Q: The target is an NlpC/P60 domain-containing protein from Hyphomicrobiales.

Target sequence: MRPTPFITYSMIRGFHDNTVSMEAGVRDLSRSPIEIPPQFWGVRYKGEHLPGARGVRGVEGGANCQQYAYSILRHFGFEVPDFRSSNLWDETAHTAVSKDMKPLDLVLLNGEPRSFGAHVGLSLGQRLVLHLSRRIGFPTIETLEQMQSRDEYRFLIGFKTVLVRREQR

Starting minibinder sequence: MSKEVEEIEKILKEIRELVKELKEVRAKGDDDEKEDKLIVKILYLFHKVIVKLVKYTDKISKEEMEKLIDKADELQNEAQQ

Backbone model:
């Protein structure tokens, strides 16, 4: 049986209420969430398609959570090396820890309060996280609050902003 | 009704038809490829609804927003049947 993608009204409601209450200040309420091209919605989860795996190109044939997020960032012109979850948090040449979840930031979540083995999602802005997981098997959008309600994601490790862009042609 | 609300309702209508088709394909249980294609299209269209709801926040009243969110959630729950 194939899982159905999970998008709840609580995700959408929580977003609306939060947007109104935080309209002022540094929150980027004027930005629409990032629109993700159609080719990234038919990607199935495949654990062996991790960053740096031999013969894997982009999301072709499936991806794990990291390969999915990195492939989208590369589509948007970012230079993202093939970091694994064990290396991403501590790496500083291409990424920087961010205090806020900005559009296209990497979002790291774990069932334990440590970065090793963290699940990696992609911020769309407005507290929406796009991610590809083994449990769901398809891309889904959730709020941080929805993800953290599950034991496997209860700890927010943090956010990483990718600093390096490729030259635009 | 505003143009922005009409735009979103048109997408929700399309999702409704796809969810109906998805349920029929699932009940028959003999075409995994078609099921996957329907799921993917539904996901993409839900993503577009989310983007438009946020994009048009200042042009859609709270009451209209709640109505649209209720419709989207109803369709998502139905798709999980």
């Amino acid at each position: 049986m194939r899982p159905t993608p999970f998008i709840t009204y609580s995700m959408i409601r929580g977003f609306h209420d939060n947007t109104v209450s935080m309209e002022a200040g540094v929150r980027d309420l004027s930005r629409s969430p990032i629109e993700i091209p159609p080719q990234f919605w038919g990607v199935r989860y495949k654990g062996e398609h991790l960053p740096g795996a031999r013969g894997v190109r982009g999301v072709e044939g499936g991806a794990n959570c990291q390969q999915y997020a990195y492939s989208i960032l590369r589509h948007f012109g970012f230079e993202v090396p093939d970091f694994r979850s064990s290396n991403l948090w501590d790496e500083t040449a291409h990424t920087a820890v961010s205090k806020d979840m900005k559009p296209l930031d990497l979002v790291l979540l774990n069932g334990e309060p440590r970065s090793f083995g963290a699940h990696v999602g992609l911020s769309l802005g407005q507290r929406l996280v796009l991610h590809l997981s083994r449990r769901i098997g398809f891309p889904t959008i959730e709020t941080l609050e929805q993800m953290q309600s599950r034991d496997e994601y209860r700890f927010l490790i943090g956010f990483k902003t990718v600093l390096v862009r490729r030259e635009q042609r | 009704m505003s143009k922005e609300v009409e735009e979103i309702e048109k997408i929700l209508k399309e999702i409704r038809e796809l969810v109906k088709e998805l349920k029929e394909v699932r009940a028959k249980g003999d075409d995994d490829e078609k099921e996957d294609k329907l799921i993917v299209k539904i996901l993409y269209l839900f993503h577009k609804v989310i983007v438009k709801l946020v994009k048009y926040t200042d042009k859609i009243s709270k009451e209209e927003m709640e109505k649209l969110i209720d419709k989207a959630d109803e369709l998502q729950n139905e798709a999980q049947q």

A: Every structure and outcome here is a computed prediction, with no experimental confirmation.

Q: Binder Lys48, on helix 2, only grazes target Glu35. Is the Lys48→Arg variant predicted to weaken or strengthen the association?

A: Neither, so the starting design stays. Arginine grazes Glu35 too, and trading one positive side chain for another at this marginal contact probably changes little.

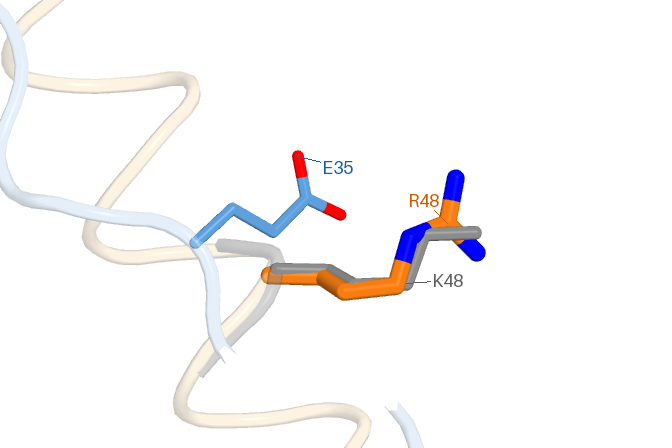
Lys48→Arg beside target Glu35, with the old side chain gray, the new one orange and the target blue. Dashes in these pictures mark polar contacts in a single prediction; the text goes by what most predictions agree on, which may be fewer bonds.

Q: On binder helix 3, Asp73 rests against target Tyr9 and Gln76 against target Ile7, each hydrogen-bonding to its partner's backbone. True or false: Asp73→Ile + Gln76→Lys would favor binding in the prediction.

A: False; it is predicted to disfavor binding and is dropped. Ile73 still touches target Tyr9, Lys76 lies along target Ile7, Thr8 and Tyr9, and binder Glu35 gains a salt bridge to target Arg2. Both backbone hydrogen bonds disappear, a plausible cost, though neither edit can be blamed alone.

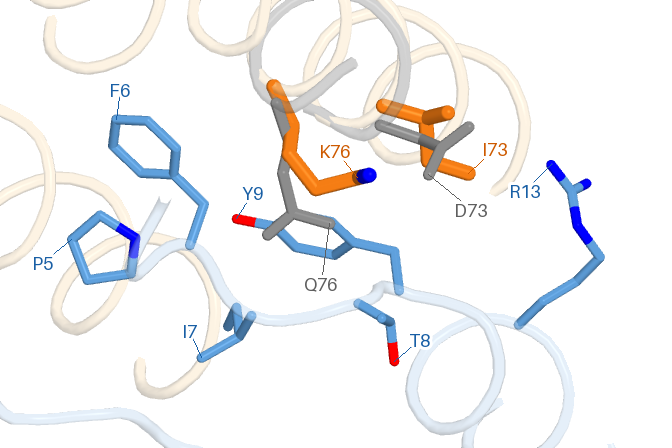
Asp73→Ile + Gln76→Lys with target Ile7, Thr8, Tyr9 and Arg13.

Q: Binder Ile50, on helix 2, touches target Ile12, while Gln80, on helix 3, touches target Phe6. Rate Ile50→Leu + Gln80→Ala as positive, negative or null for predicted affinity.

A: Strongly positive, most likely, making this the best design so far. Leu50 sits among target Tyr9, Leu128 and Ile141, while Ala80 just brushes target Thr4. Binder Glu35 pairs with target Arg2, and binder Val51 meets target Glu35. Leucine branches farther from the backbone than isoleucine and may fit this hydrophobic patch better, but the gain belongs to the pair.

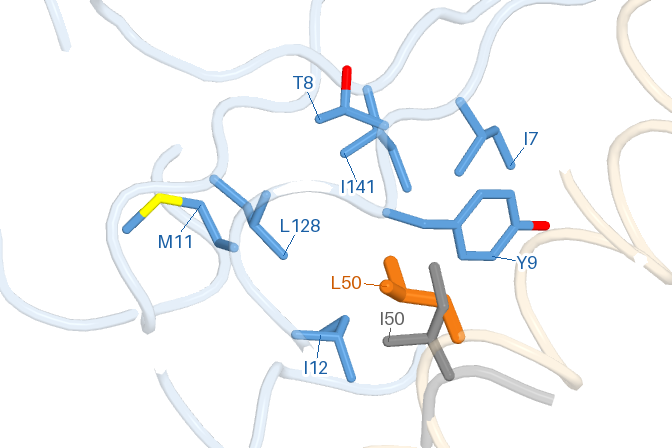
Ile50→Leu among target Tyr9, Ile12, Leu128 and Ile141.

Q: With binder Leu50 in that patch, Asp73 now only skims target Tyr9 and Arg13. What does Leu50→His + Asp73→Trp do to modelled affinity?

A: Lowers it, so neither is kept. His50 contacts target Phe15 and Leu128, Trp73 leans on target Tyr9, and binder Leu43 shifts from target Phe138 to Trp41. A polar ring may suit the greasy patch poorly, or tryptophan may be too bulky; the two effects cannot be separated.

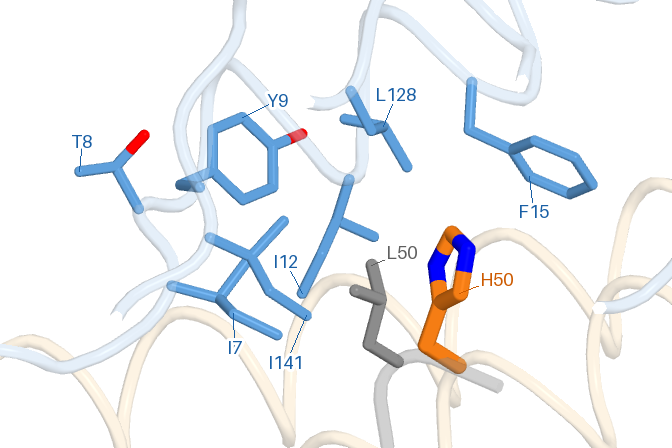
Leu50→His with target Tyr9, Phe15, Leu128 and Ile141.

Q: Binder Asp36, on helix 2, forms salt bridges with target Arg2 and Arg44 and touches Phe138. What is the computed impact of Asp36→Ala on binding strength?

A: Predicted binding strength decreases, and aspartate stays. Alanine holds no lasting contact with the target. Nearby, binder Glu35 loses its bridge to Arg2, and binder Ile39 lets go of target Pro5 and Phe138. The negative charge probably anchors this end of the helix between the arginines.

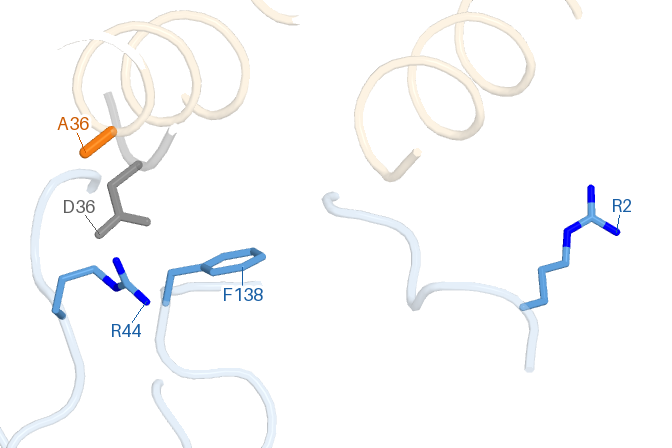
Asp36→Ala with target Arg2, Arg44 and Phe138.

Q: Binder His47, on helix 2, nestles against target Glu35, Ile36, Trp41 and Ile141 and hydrogen-bonds to the Ile36 backbone. Binder Ala80 hardly reaches target Thr4. Does His47→Asn + Ala80→Asn undermine what the best design so far does well?

A: Yes, predicted binding falls sharply, and both are discarded. Asn47 keeps the hydrogen bond and the Trp41 contact but loses the other packing. Asn80 adds contact with target Ile7, including a hydrogen bond to its backbone. The histidine ring may supply a fit that the smaller amide cannot, although position 80 could share the blame.

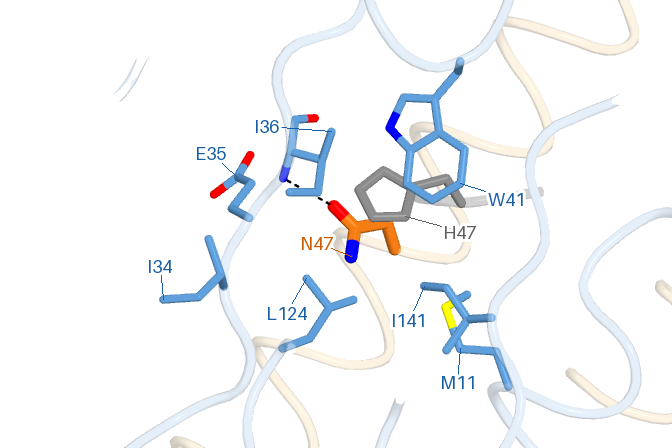
His47→Asn with target Glu35, Ile36, Trp41 and Ile141.

Q: Take that same binder histidine, with its ring packing and backbone hydrogen bond. Is His47→Val alone expected to weaken or strengthen the association?

A: To weaken it greatly, so histidine remains. Valine touches target Ile7, Trp41 and Ile141, but its side chain cannot hydrogen-bond to Ile36. Binder Val40 and Leu43 also lose target Phe138. Hydrophobic contact alone seems insufficient here.

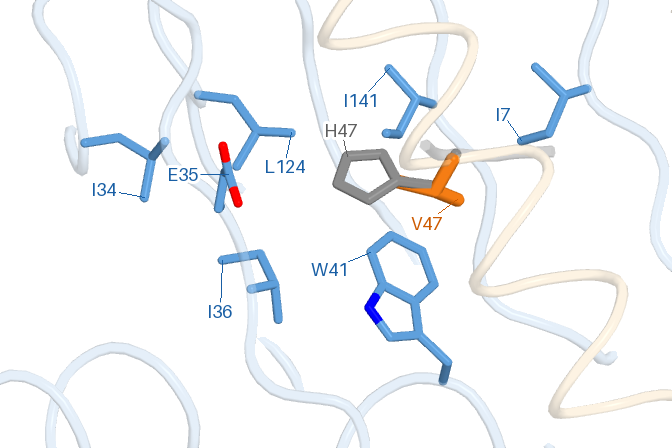
His47→Val with target Ile7, Ile36, Trp41 and Ile141.

Q: Binder Tyr44, on helix 2, lies against target Pro38 and Trp41. True or false: relative to the best design so far, Tyr44→Ile would favor binding.

A: True in the prediction, and Ile44 is carried forward. It touches the same partners, while binder Leu43 trades target Phe138 for Ile7 and Trp41, and binder Val49 gains target Tyr9. A compact hydrophobic side chain may let the helix settle differently, though similar shifts appear in poorer variants and do not fully explain the gain.

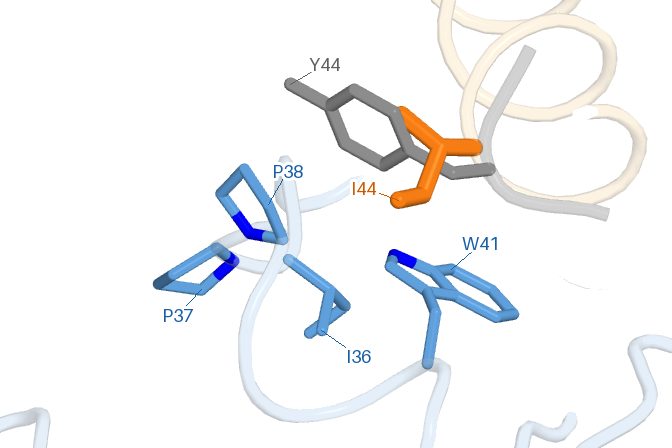
Tyr44→Ile beside target Pro38 and Trp41.

Q: Binder Arg26, on helix 1, hydrogen-bonds to target Thr4. Is Arg26→Gly positive, negative or null for computed affinity?

A: Null, most likely, and Arg26 stays. Glycine makes no steady target contact, and binder Gln76 loses target Phe6. However, binder Leu43, Leu50 and Ala80 pick up target Phe138, Ile141 and Thr4, respectively. The hydrogen bond appears either dispensable or offset by those adjustments.

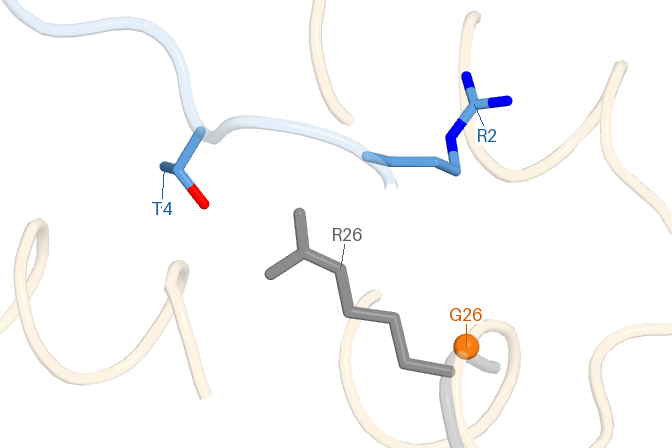
Arg26→Gly near target Arg2 and Thr4.

Q: Binder Ile44 touches target Pro38 and Trp41, and Met65, on helix 3, touches target Ile12 and His16. What does Ile44→Tyr + Met65→Phe do to predicted affinity?

A: Lowers it, so the pair is set aside. Both positions keep their partners, with Tyr44 adding target Pro37 and Phe65 adding target Arg13. Yet binder Asp36, Ile39 and Val40 all lose target Phe138, which may outweigh the additions. This fits the earlier preference for isoleucine but leaves the effect of Phe65 unknown.

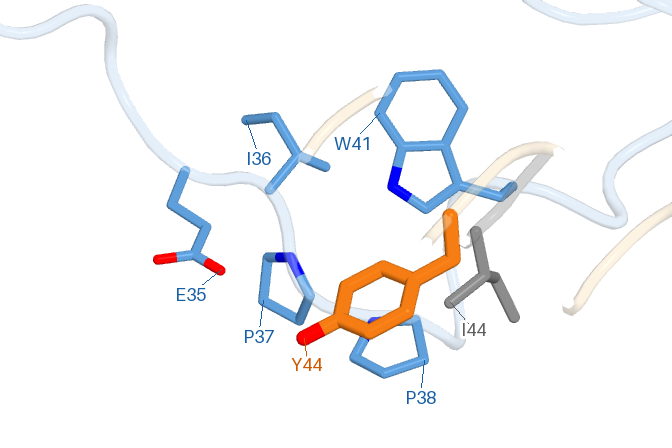
Ile44→Tyr with target Pro37, Pro38 and Trp41.

Q: Binder Lys55, on helix 2, makes glancing contact with target Ser32. What impact does Lys55→Asn have on binding strength?

A: Modelled binding strength is unaffected, and lysine is retained. Asparagine makes equally faint contact with Ser32, suggesting that neither side chain contributes much.

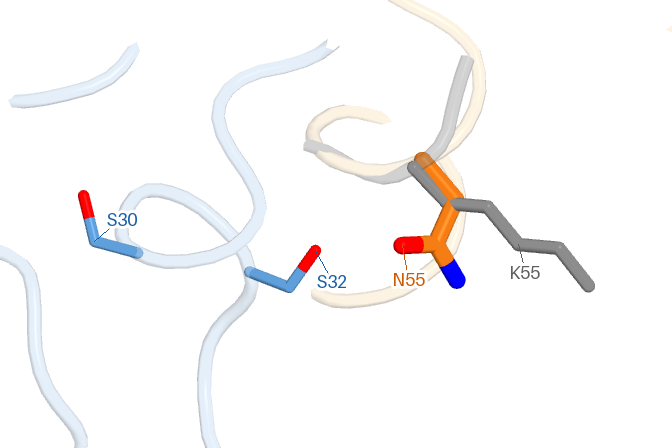
Lys55→Asn near target Ser30 and Ser32.

Q: Binder Ser61, in the loop between helices 2 and 3, brushes target His16. Does Ser61→Thr undermine the best design so far?

A: No, it keeps pace in predicted binding, though it is not adopted. Threonine also just brushes His16, so its extra methyl group seems to find little to engage.

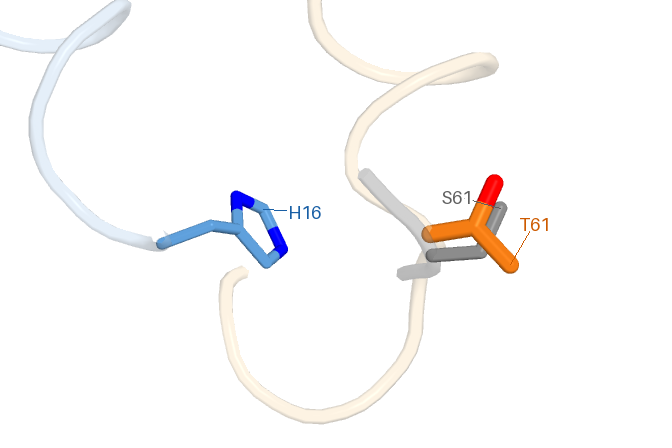
Ser61→Thr beside target His16.

Q: Binder His47 currently contacts target Glu35, Ile36 and Trp41, retaining its hydrogen bond to the Ile36 backbone. Does His47→Arg weaken or strengthen the modelled association?

A: Weakens it severely, and the edit is rejected. The prediction cannot place this variant reliably, so no new contacts can be described. A long, charged side chain plausibly fits badly where a compact ring sat.

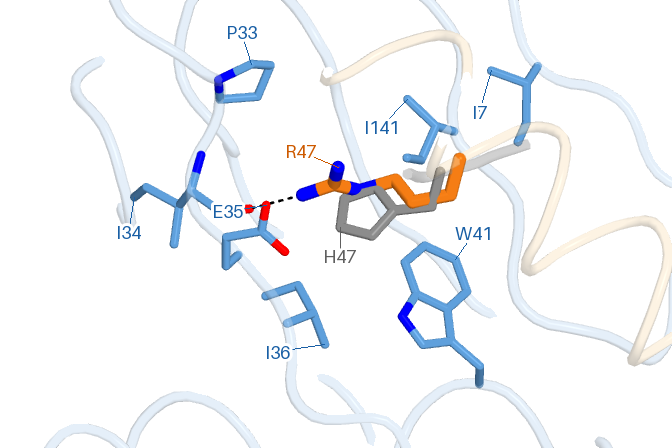
His47→Arg with target Glu35, Ile36 and Trp41.

Q: Binder Asp36 still bridges target Arg2 and Arg44 and rests on Phe138. True or false: Asp36→Ile would favor binding.

A: False; it is predicted to disfavor binding heavily and is not kept. Isoleucine preserves the Phe138 contact but forms neither salt bridge, and binder Val49 and Val54 lose target Tyr9 and Ser32, respectively. Nonpolar bulk apparently cannot replace a charge beside these arginines.

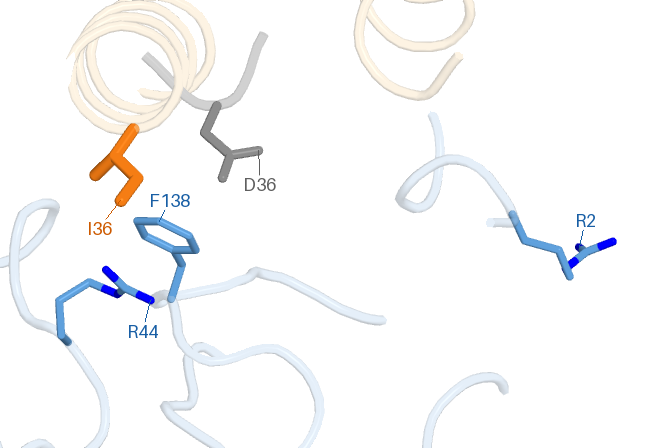
Asp36→Ile among target Arg2, Arg44 and Phe138.

Q: How about Asp36→Gly at that same salt-bridging binder position: positive, negative or null for expected affinity?

A: Negative, most likely, so aspartate again remains. Glycine has no persistent target contact, while binder Ile39 loses target Pro5 and binder Val40 loses target Phe138. Glycine can also destabilize a helix, but the missing charge is the likely cause shared with alanine and isoleucine.

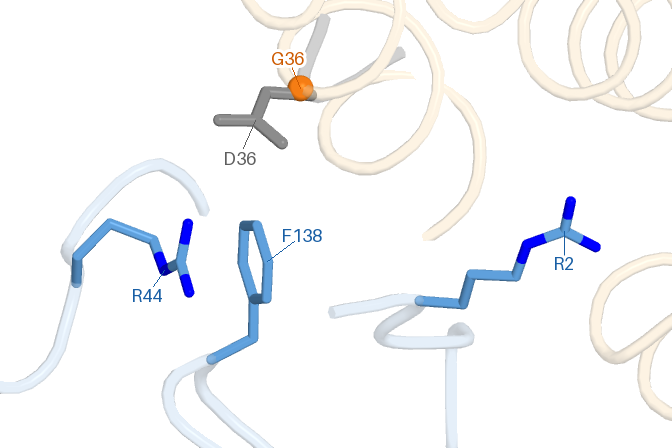
Asp36→Gly near target Arg2, Arg44 and Phe138.

Q: Binder Ile44 sits against target Pro38 and Trp41, whereas Asn77, on helix 3, has no stable target partner. What does Ile44→Tyr + Asn77→Ala do to affinity?

A: Nothing meaningful; predicted affinity holds steady, and the best design so far is unchanged. Tyr44 keeps both partners and Ala77 finds none. Binder Leu43 trades target Trp41 for Phe6, and binder Lys62 loses its salt bridge to target Asp17. Alanine, which favors helices, might offset a cost of tyrosine, but the contacts do not settle this.

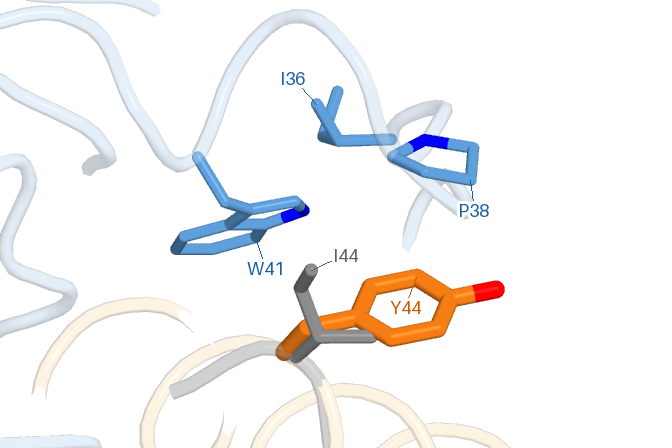
Ile44→Tyr with target Ile36, Pro38 and Trp41.

Q: Binder Val54, on helix 2, touches target Ile12, Phe15, Ser32 and Pro33, and binder Asn77 still lacks a partner. What is the impact of Val54→Ile + Asn77→Ala on binding strength?

A: Computed binding strength increases, and both edits are kept. Ile54 contacts target Ile12, Phe15, Arg31 and Pro33, and binder Val51 also reaches Pro33. Ala77 remains without a steady contact. The larger side chain at 54 may fill this mostly hydrophobic surface better, and alanine may steady helix 3, but neither edit is tested alone.

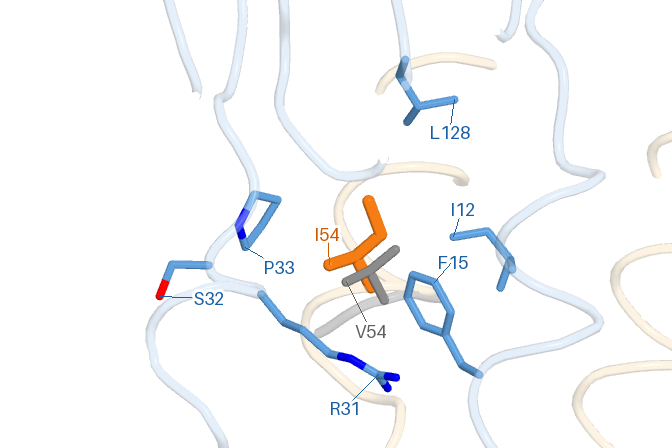
Val54→Ile with target Ile12, Phe15, Arg31, Ser32 and Pro33.

Q: Which design comes out best overall?

A: The one carrying Tyr44→Ile + Ile50→Leu + Val54→Ile + Asn77→Ala + Gln80→Ala. It is predicted to bind far better than the starting design, with a confidently modelled interface.

Final sequence: MSKEVEEIEKILKEIRELVKELKEVRAKGDDDEKEDKLIVKILILFHKVLVKLIKYTDKISKEEMEKLIDKADELQAEAAQ

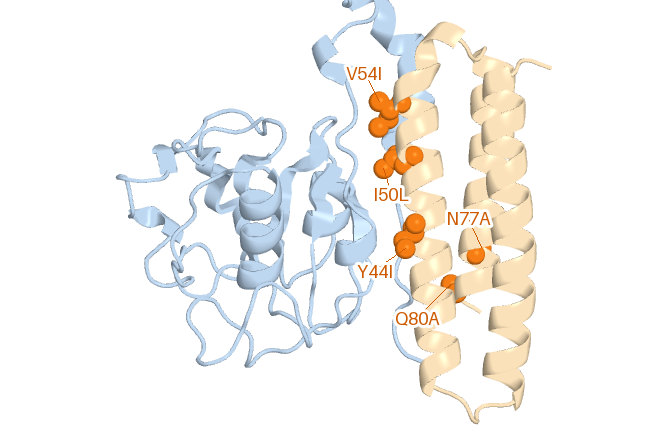
The whole final complex, with the target pale blue, the binder pale orange and side chains that differ from the start as orange spheres.

Q: What does this target want from a binder?

A: The predictions favor a largely hydrophobic face on helix 2 with two polar anchors. Binder Asp36 supplies a negative charge for target Arg2 and Arg44. Binder His47 supplies a ring that both fits against target Glu35, Ile36 and Trp41 and hydrogen-bonds to the Ile36 backbone.

Around these anchors, they favor medium-sized aliphatic side chains: Ile44 against target Pro38 and Trp41, Leu50 against target Ile7, Tyr9, Ile12 and Leu128, and Ile54 against target Phe15 and Pro33. Of these, only Ile44 shows its benefit as a single edit; Leu50 arrives with Ala80, and Ile54 with Ala77.

Helix 3 adds polar support in the final model. Binder Lys62 pairs with target Asp17, binder Asp70 and Asp73 pair with target Arg13, and binder Gln76 hydrogen-bonds to the backbone of target Ile7. Binder positions 26, 48, 55 and 61 tolerate the substitutions tried without benefiting.

The predictions argue most clearly against removing the charge at binder position 36 or replacing the histidine at 47. More tentatively, because the edits come in pairs, they discourage a polar ring at 50, bulky hydrophobic residues at 73 and giving up the hydrogen bond at 76.